User: How can a small helical binder suit a site that mixes aromatic side chains, which favor burial, with charged ones, which need water or a partner? The target is a DUF3885 domain-containing protein from Planctomycetia.

Target: MKFEAFWRSEFPTCAAIPYLLRDAYPERWVRFHSLPESKRYAENETEYQIILHRHNAVLDQLATQDVPLLLASTEFGETTTPTRADSPLVALDPSARCDWTFKADPADSENYYRYLFISEWKWKPGIFDPILRLVADWKIVDTMIVCPTANWICHPYNGGADFILPNRQSRDQLKARFADWLSSHPRGF

Starting minibinder: SKEKEVKKLKAMFKSQFLSSVGDKEIRDKQEPEQSKKANEILSKMKELSIEEQYEELKKLLAQ

Modelled complex:
């Protein structure tokens, strides 16, 4: 199944842009911060290990060993012909193929496109660590880890990770399980 | 070209800004206002030369 068809079937009210998911599915959304005190980015290897530990722990709660996952990564360009030649993901995710090209912002008059590259992964803890380091360094944006069979999404960003769970109950269970990594913000940001 | 790189960096900046809603710099803003704020930052850059825009975006992305 093409990723576009999966997305339109399972997330029909939202463009395939991960920061929009929290507004489209607020009862399915939870955010965990990467570092204590909501610190946004790592300054040393110890802090990178905290970021990786936190992300891996939450993912491992959601995924069993060898469960199929999709990595959906975004590249940007000015034409309808997708490319990722300049991406640091070329070496880390060489099997990815562009599945979906769409307009970056309909309100923006520029011809500027998003290229959504998809690759297949099997879960084990640590498998995404090189990619998560790129995210933590703000080298890439709008990357998602997707489990199509369990219908959840992880959107790691510089500062934390957003999770969209299948329903409110599963969201509340995950939120309670990792409550130590929630922010003090009244809305959970 | 530098112009093409600046366009890519601007798209990345907007995505990073909106993804990080709730960090210390933007924590207390309403979510609809965050897109407006991102666009205001990008609009102010238009007054800079392309070389200045490139350097400013590199700073913003490098933190």
């Amino acid at each position: 199944m093409k990723f576009e068809a999966f997305w339109r079937s399972e997330f029909p009210t939202c463009a395939a842009i991960p920061y929009l998911l929290r507004d489209a599915y607020p009862e399915r959304w939870v955010r965990f911060h990467s570092l204590p005190e909501s610190k946004r980015y790592a300054e040393n290897e110890t802090e990178y290990q905290i970021i990786l530990h936190r992300h891996n722990a939450v993912l491992d709660q959601l995924a069993t060993q060898d469960v199929p996952l999709l990595l959906a990564s975004t590249e940007f360009g000015e034409t309808t012909t997708p490319t990722r030649a300049d991406s640091p993901l070329v070496a880390l995710d060489p099997s990815a193929r562009c599945d979906w090209t769409f307009k970056a912002d309909p309100a923006d008059s520029e011809n500027y496109y998003r290229y959504l590259f998809i690759s297949e992964w099997k879960w084990k803890p640590g498998i995404f660590d090189p990619i998560l380091r790129l995210v933590a360094d703000w080298k890439i944006v709008d990357t998602m880890i997707v489990c199509p069979t369990a219908n959840w999404i992880c959107h790691p960003y510089n500062g934390g990770a957003d999770f969209i769970l299948p329903n409110r109950q599963s969201r509340d269970q995950l939120k309670a399980r990792f409550a130590d990594w929630l922010s003090s913000h009244p809305r959970g940001f | 070209s530098k112009e093409k790189e600046v366009k890519k960096l601007k798209a990345m900046f907007k995505s990073q800004f909106l993804s990080s809603v709730g960090d210390k710099e933007i924590r207390d803003k309403q979510e609809p206002e965050q897109s407006k704020k991102a666009n205001e930052i990008l609009s102010k850059m238009k007054e800079l030369s392309i070389e200045e825009q490139y350097e400013e975006l590199k700073k913003l992305l490098a933190q």

Advisor: It has to match shape and charge together. Every structure and outcome here is computed rather than measured, so real binding is unknown.

User: What does S20T do in the binder's first helix?

Advisor: It scores above the start and becomes the running best. Both side chains rest against target Y157, but threonine's extra methyl may settle the helix differently. Elsewhere, binder Q16 and D28 gain hydrogen bonds to target N158 and H185, and binder R27 reaches target F189.

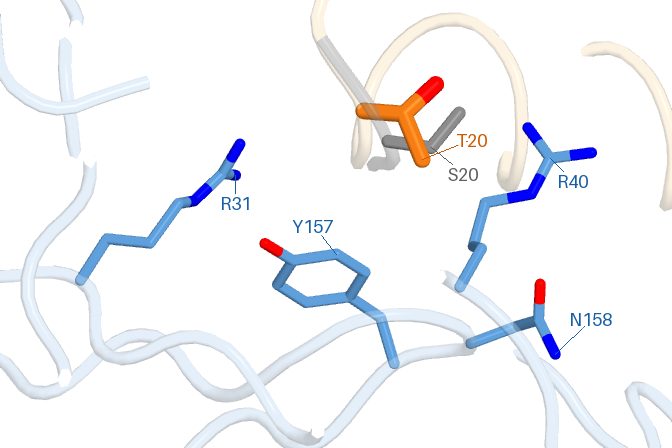
S20T beside target Y157 and N158, with the old side chain gray, the new one orange and target residues blue. In every panel, a dashed line is a polar contact in that particular model; the description keeps to bonds found in a majority of the models.

User: And Q63V, at the binder's tail?

Advisor: That is a predicted loss. Glutamine only grazes target R40 and Y41, and valine only grazes Y41 and W138. The cost may lie elsewhere: binder R27 leaves target F189, and binder Q34 loses its hydrogen bond to target R22.

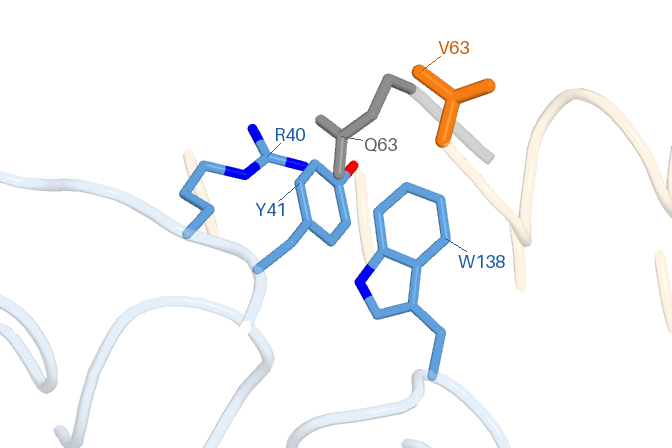
Q63V near target R40, Y41 and W138.

User: What about Q63Y?

Advisor: It scores level with the running best, so Q63 stays. Tyrosine turns a glancing contact into packing against target W138, perhaps offset by binder Q16 losing its hydrogen bond to the target N158 backbone.

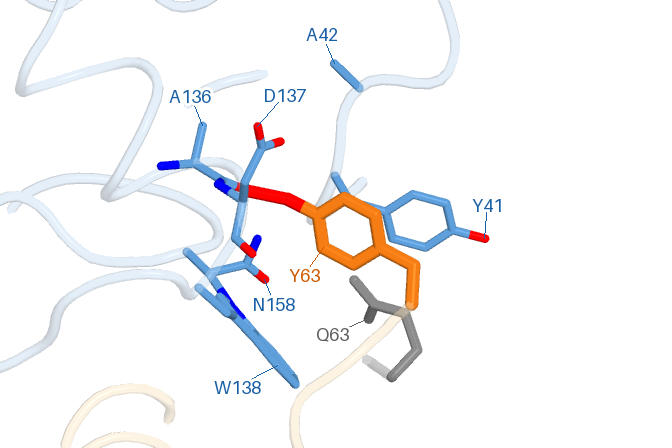
Q63Y near target Y41, W138 and N158, with the old binder overlaid on the new pose.

User: How does S15M fare in helix 1?

Advisor: It scores far below the running best. Serine fits against target Y19 and V141 and hydrogen bonds to D142. The variant cannot be placed reliably, which suggests that methionine is too long here, misses the hydroxyl, or both.

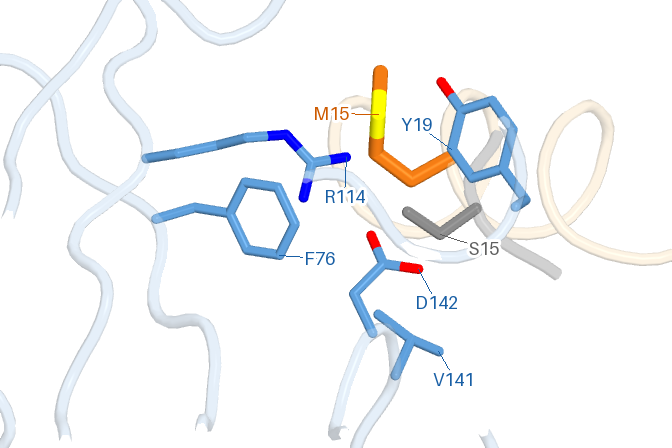
S15M among target Y19, V141 and D142.

User: What about A11E, one turn earlier?

Advisor: The result is essentially unchanged, and alanine stays. Glutamate keeps the contact with target F76, adding Y112 and a salt bridge to R114, while binder Q16 loses target W138. The cost of stripping water from the charges may cancel their attraction.

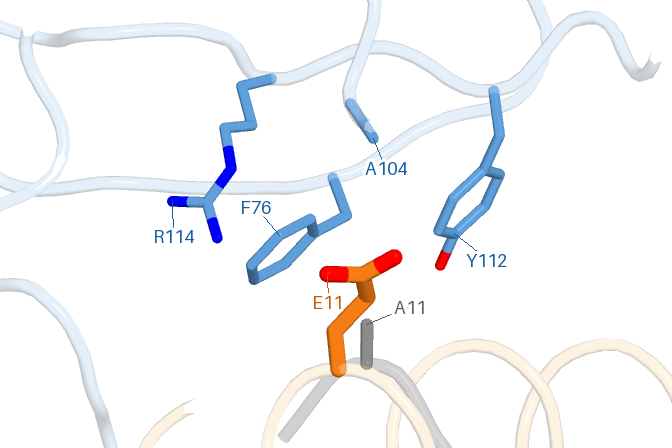
A11E with target F76, Y112 and R114.

User: And its neighbor, K10R?

Advisor: This variant scores below the running best. Lysine has no lasting partner, whereas arginine pairs with target E110. However, a backbone hydrogen bond between binder D28 and target R187 disappears, so the new pair may come at another contact's expense.

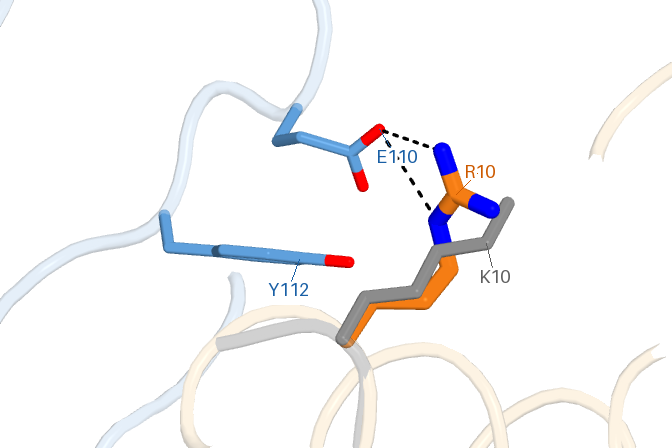
K10R beside target E110 and Y112.

User: What happens with A11S+L18F+Y54H?

Advisor: Together they give a predicted gain, and all three join the running best. Binder S11 still touches target F76. Binder F18, like leucine, lies against target Y19 and keeps a backbone hydrogen bond with R22. In helix 3, where tyrosine has no stable contact, H54 packs against target W138 and hydrogen bonds to its backbone.

Backbone hydrogen bonds also appear from binder M12 to target W138 and from binder S19 and G22 to target R22, while some contacts go, including binder T20 with target Y157. No single mutation can take the credit.

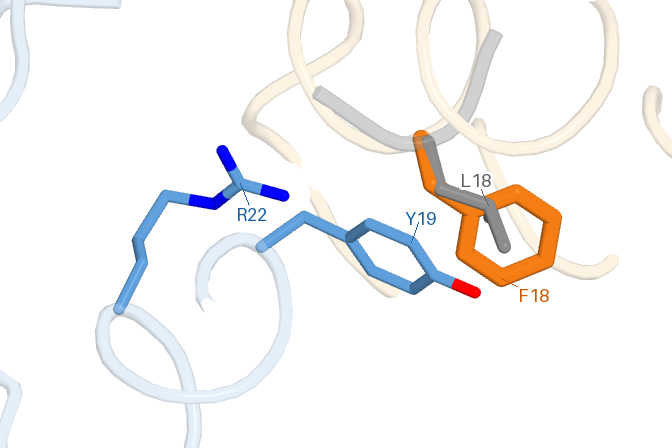
L18F beside target Y19 and R22.

User: What if T20S now restores the original serine?

Advisor: It scores about the same, and T20 stays. Either residue makes a backbone hydrogen bond with target R31. With threonine no longer against target Y157, its methyl may matter less in this background.

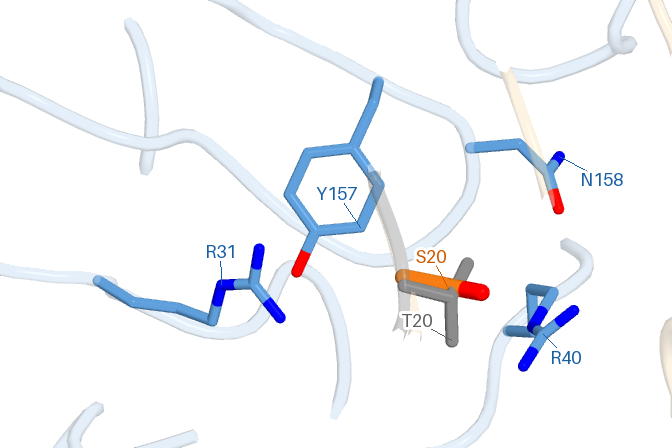
T20S near target R31 and Y157.

User: And S19T next door?

Advisor: Another tie, so S19 remains. Threonine preserves the backbone bonds with target R22 and R31 and the packing against Y157, and adds H155. Other contacts come and go, including the loss of binder M12's backbone bond with target W138, plausibly an even trade.

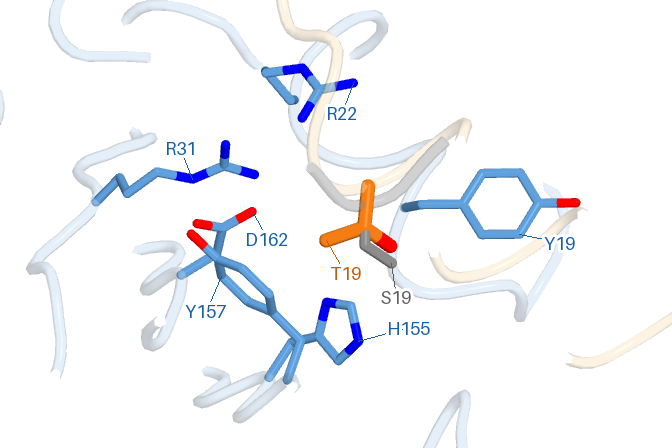
S19T among target R22, R31, H155 and Y157.

User: What does D23G do in the loop after helix 1?

Advisor: It brings a large predicted loss. Binder D23 forms a salt bridge with target R187 and leans on F189. Glycine does neither, merely brushing the target's own D23. Removing the side chain probably releases an anchor and makes the loop more flexible.

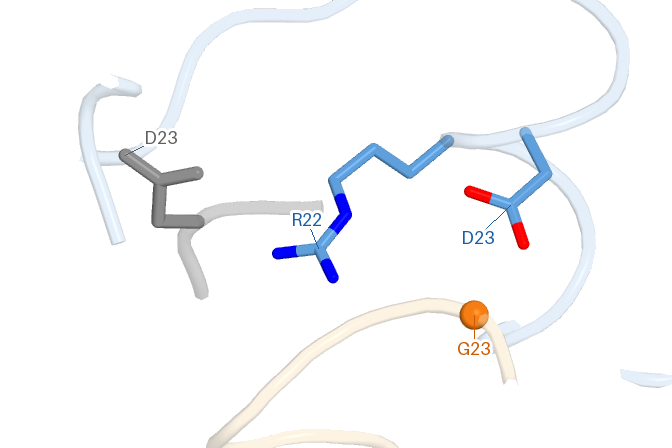
Binder D23G near target R22 and D23, with the old binder overlaid on the new pose.

User: How about K14H, back in helix 1?

Advisor: It matches the running best and is not kept. Lysine's salt bridge to target D105 gives way to a histidine hydrogen bond with target Y19, apparently a comparable polar contact.

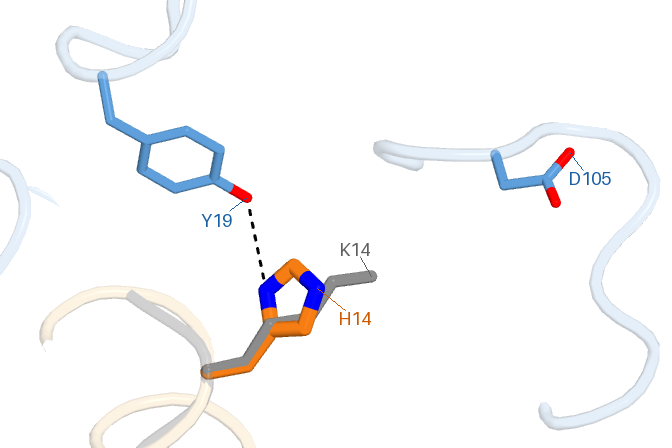
K14H with target Y19 and D105.

User: And D23W in the binder's loop?

Advisor: That scores below the running best. Tryptophan lies against target H185, R187 and F189 but gives up the salt bridge, while binder L9 and F13 pick up target W138. The loss is smaller than with glycine, suggesting that packing only partly replaces the charge.

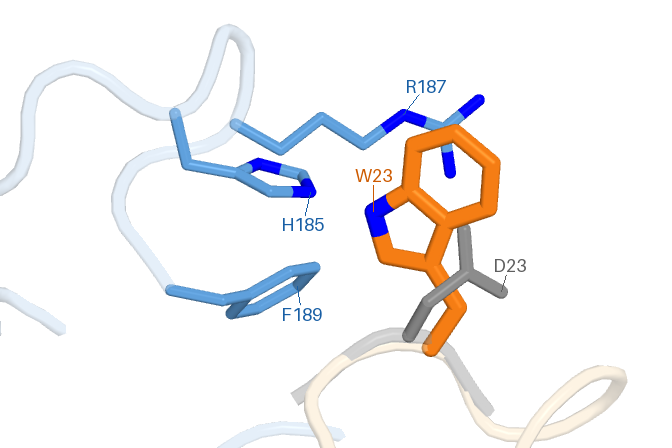
D23W against target H185, R187 and F189.

User: What comes of M12K+T20F+K24Y?

Advisor: The predicted loss is large, with no dependable placement of the binder. Beforehand, binder M12 nestles against target W138, K139 and V141, binder T20 has a backbone bond with target R31, and binder K24 skims target D23. Burying a charge at 12 or crowding position 20 could be responsible, but the effects cannot be separated.

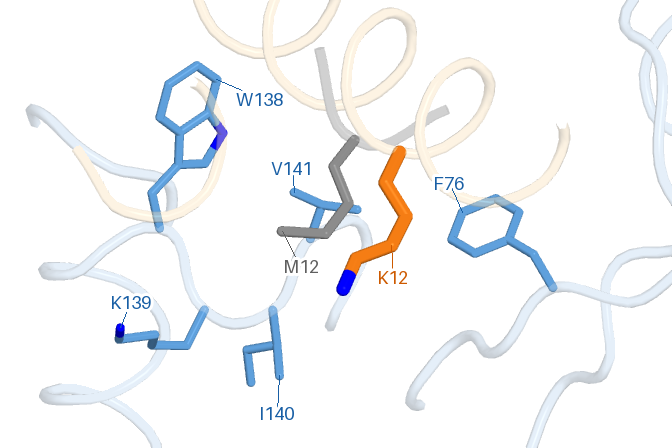
M12K among target W138, K139 and V141.

User: What about I26E in helix 2?

Advisor: It scores above the running best and is carried forward. Neither residue holds a contact with the target, so the contacts do not explain this. Glutamate may simply suit a water-facing helical position better than isoleucine.

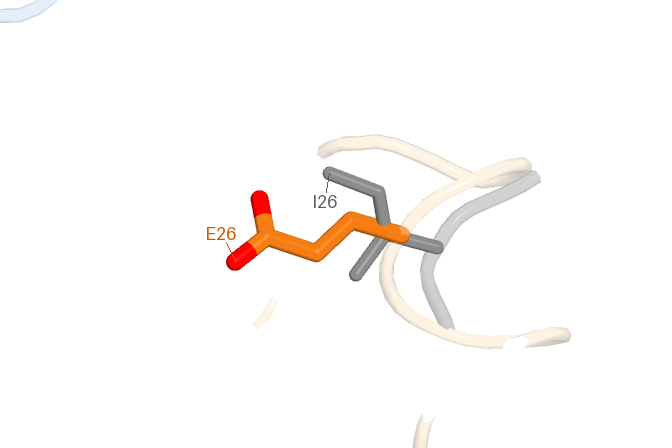
I26E, with no target residue close enough to draw.

User: And A62D, late in helix 3?

Advisor: There is no appreciable change, so alanine stays. It hardly reaches target R40 and Y41, whereas aspartate forms a salt bridge with the former and packs against the latter. Water may compete well for such a peripheral pair.

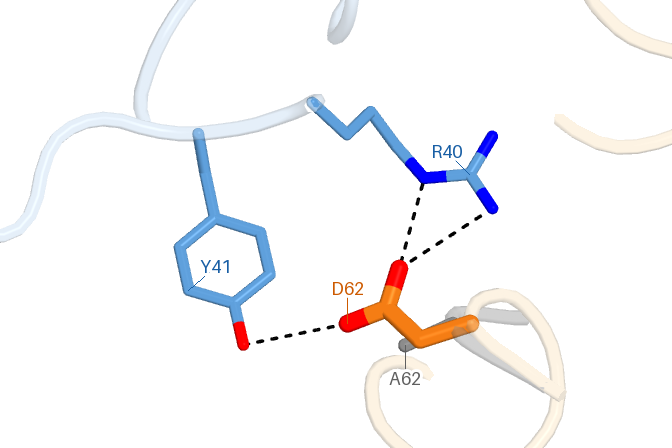
A62D beside target R40 and Y41.

User: How does D28E in helix 2 compare?

Advisor: It comes out even and is not adopted. Neither acid engages the target consistently in this background, so lengthening the side chain at the same charge seems to matter little.

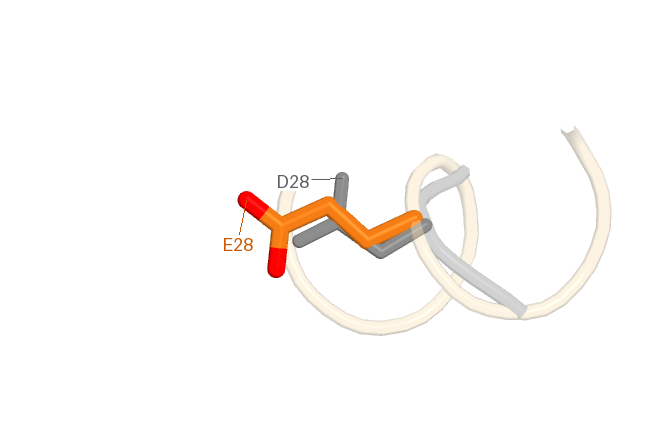
D28E, with no target residue near enough to show.

User: Which design is best overall?

Advisor: The one carrying A11S+L18F+S20T+I26E+Y54H, which scores far above the start and has a confidently predicted interface.

Final sequence: SKEKEVKKLKSMFKSQFFSTVGDKEERDKQEPEQSKKANEILSKMKELSIEEQHEELKKLLAQ

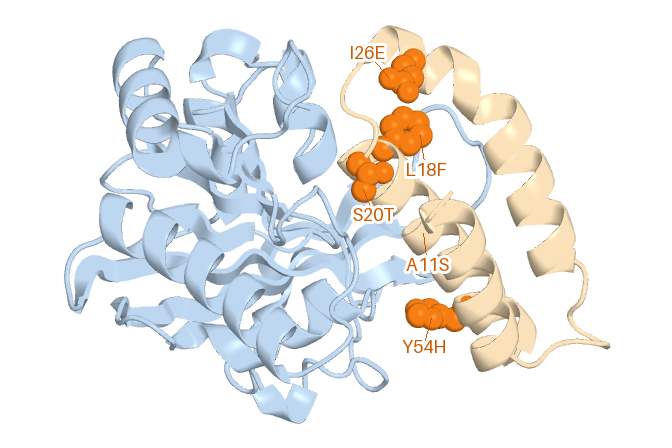
The final complex, with the target pale blue, the binder pale orange and side chains that differ from the start as orange spheres.

User: So what does this target want from a binder?

Advisor: The predictions favor an interface carried by helix 1. Binder lysines meet target acids: K7 with E78 and E110, K8 with E75, and K14 with D105, although histidine also serves at 14. Nonpolar binder M12 covers target W138 and V141, and binder F18 meets target Y19. Small, polar binder S15 reaches target D142, while serine or threonine suits binder positions 19 and 20 near target R31 and Y157.

Beyond that helix, they favor an acid at binder 23 facing target R187, glutamate over isoleucine at binder 26, and a third helix that sets H54, L57, K58 and L61 against target W138.

They disfavor a long side chain at binder 15, removing the acid at 23, arginine at 10, valine at 63, and a charge at 12 combined with aromatics at 20 and 24. Extra salt bridges from binder positions 10, 11 or 62 bring no predicted gain, so preserving the central fit appears to count for more than adding charge pairs.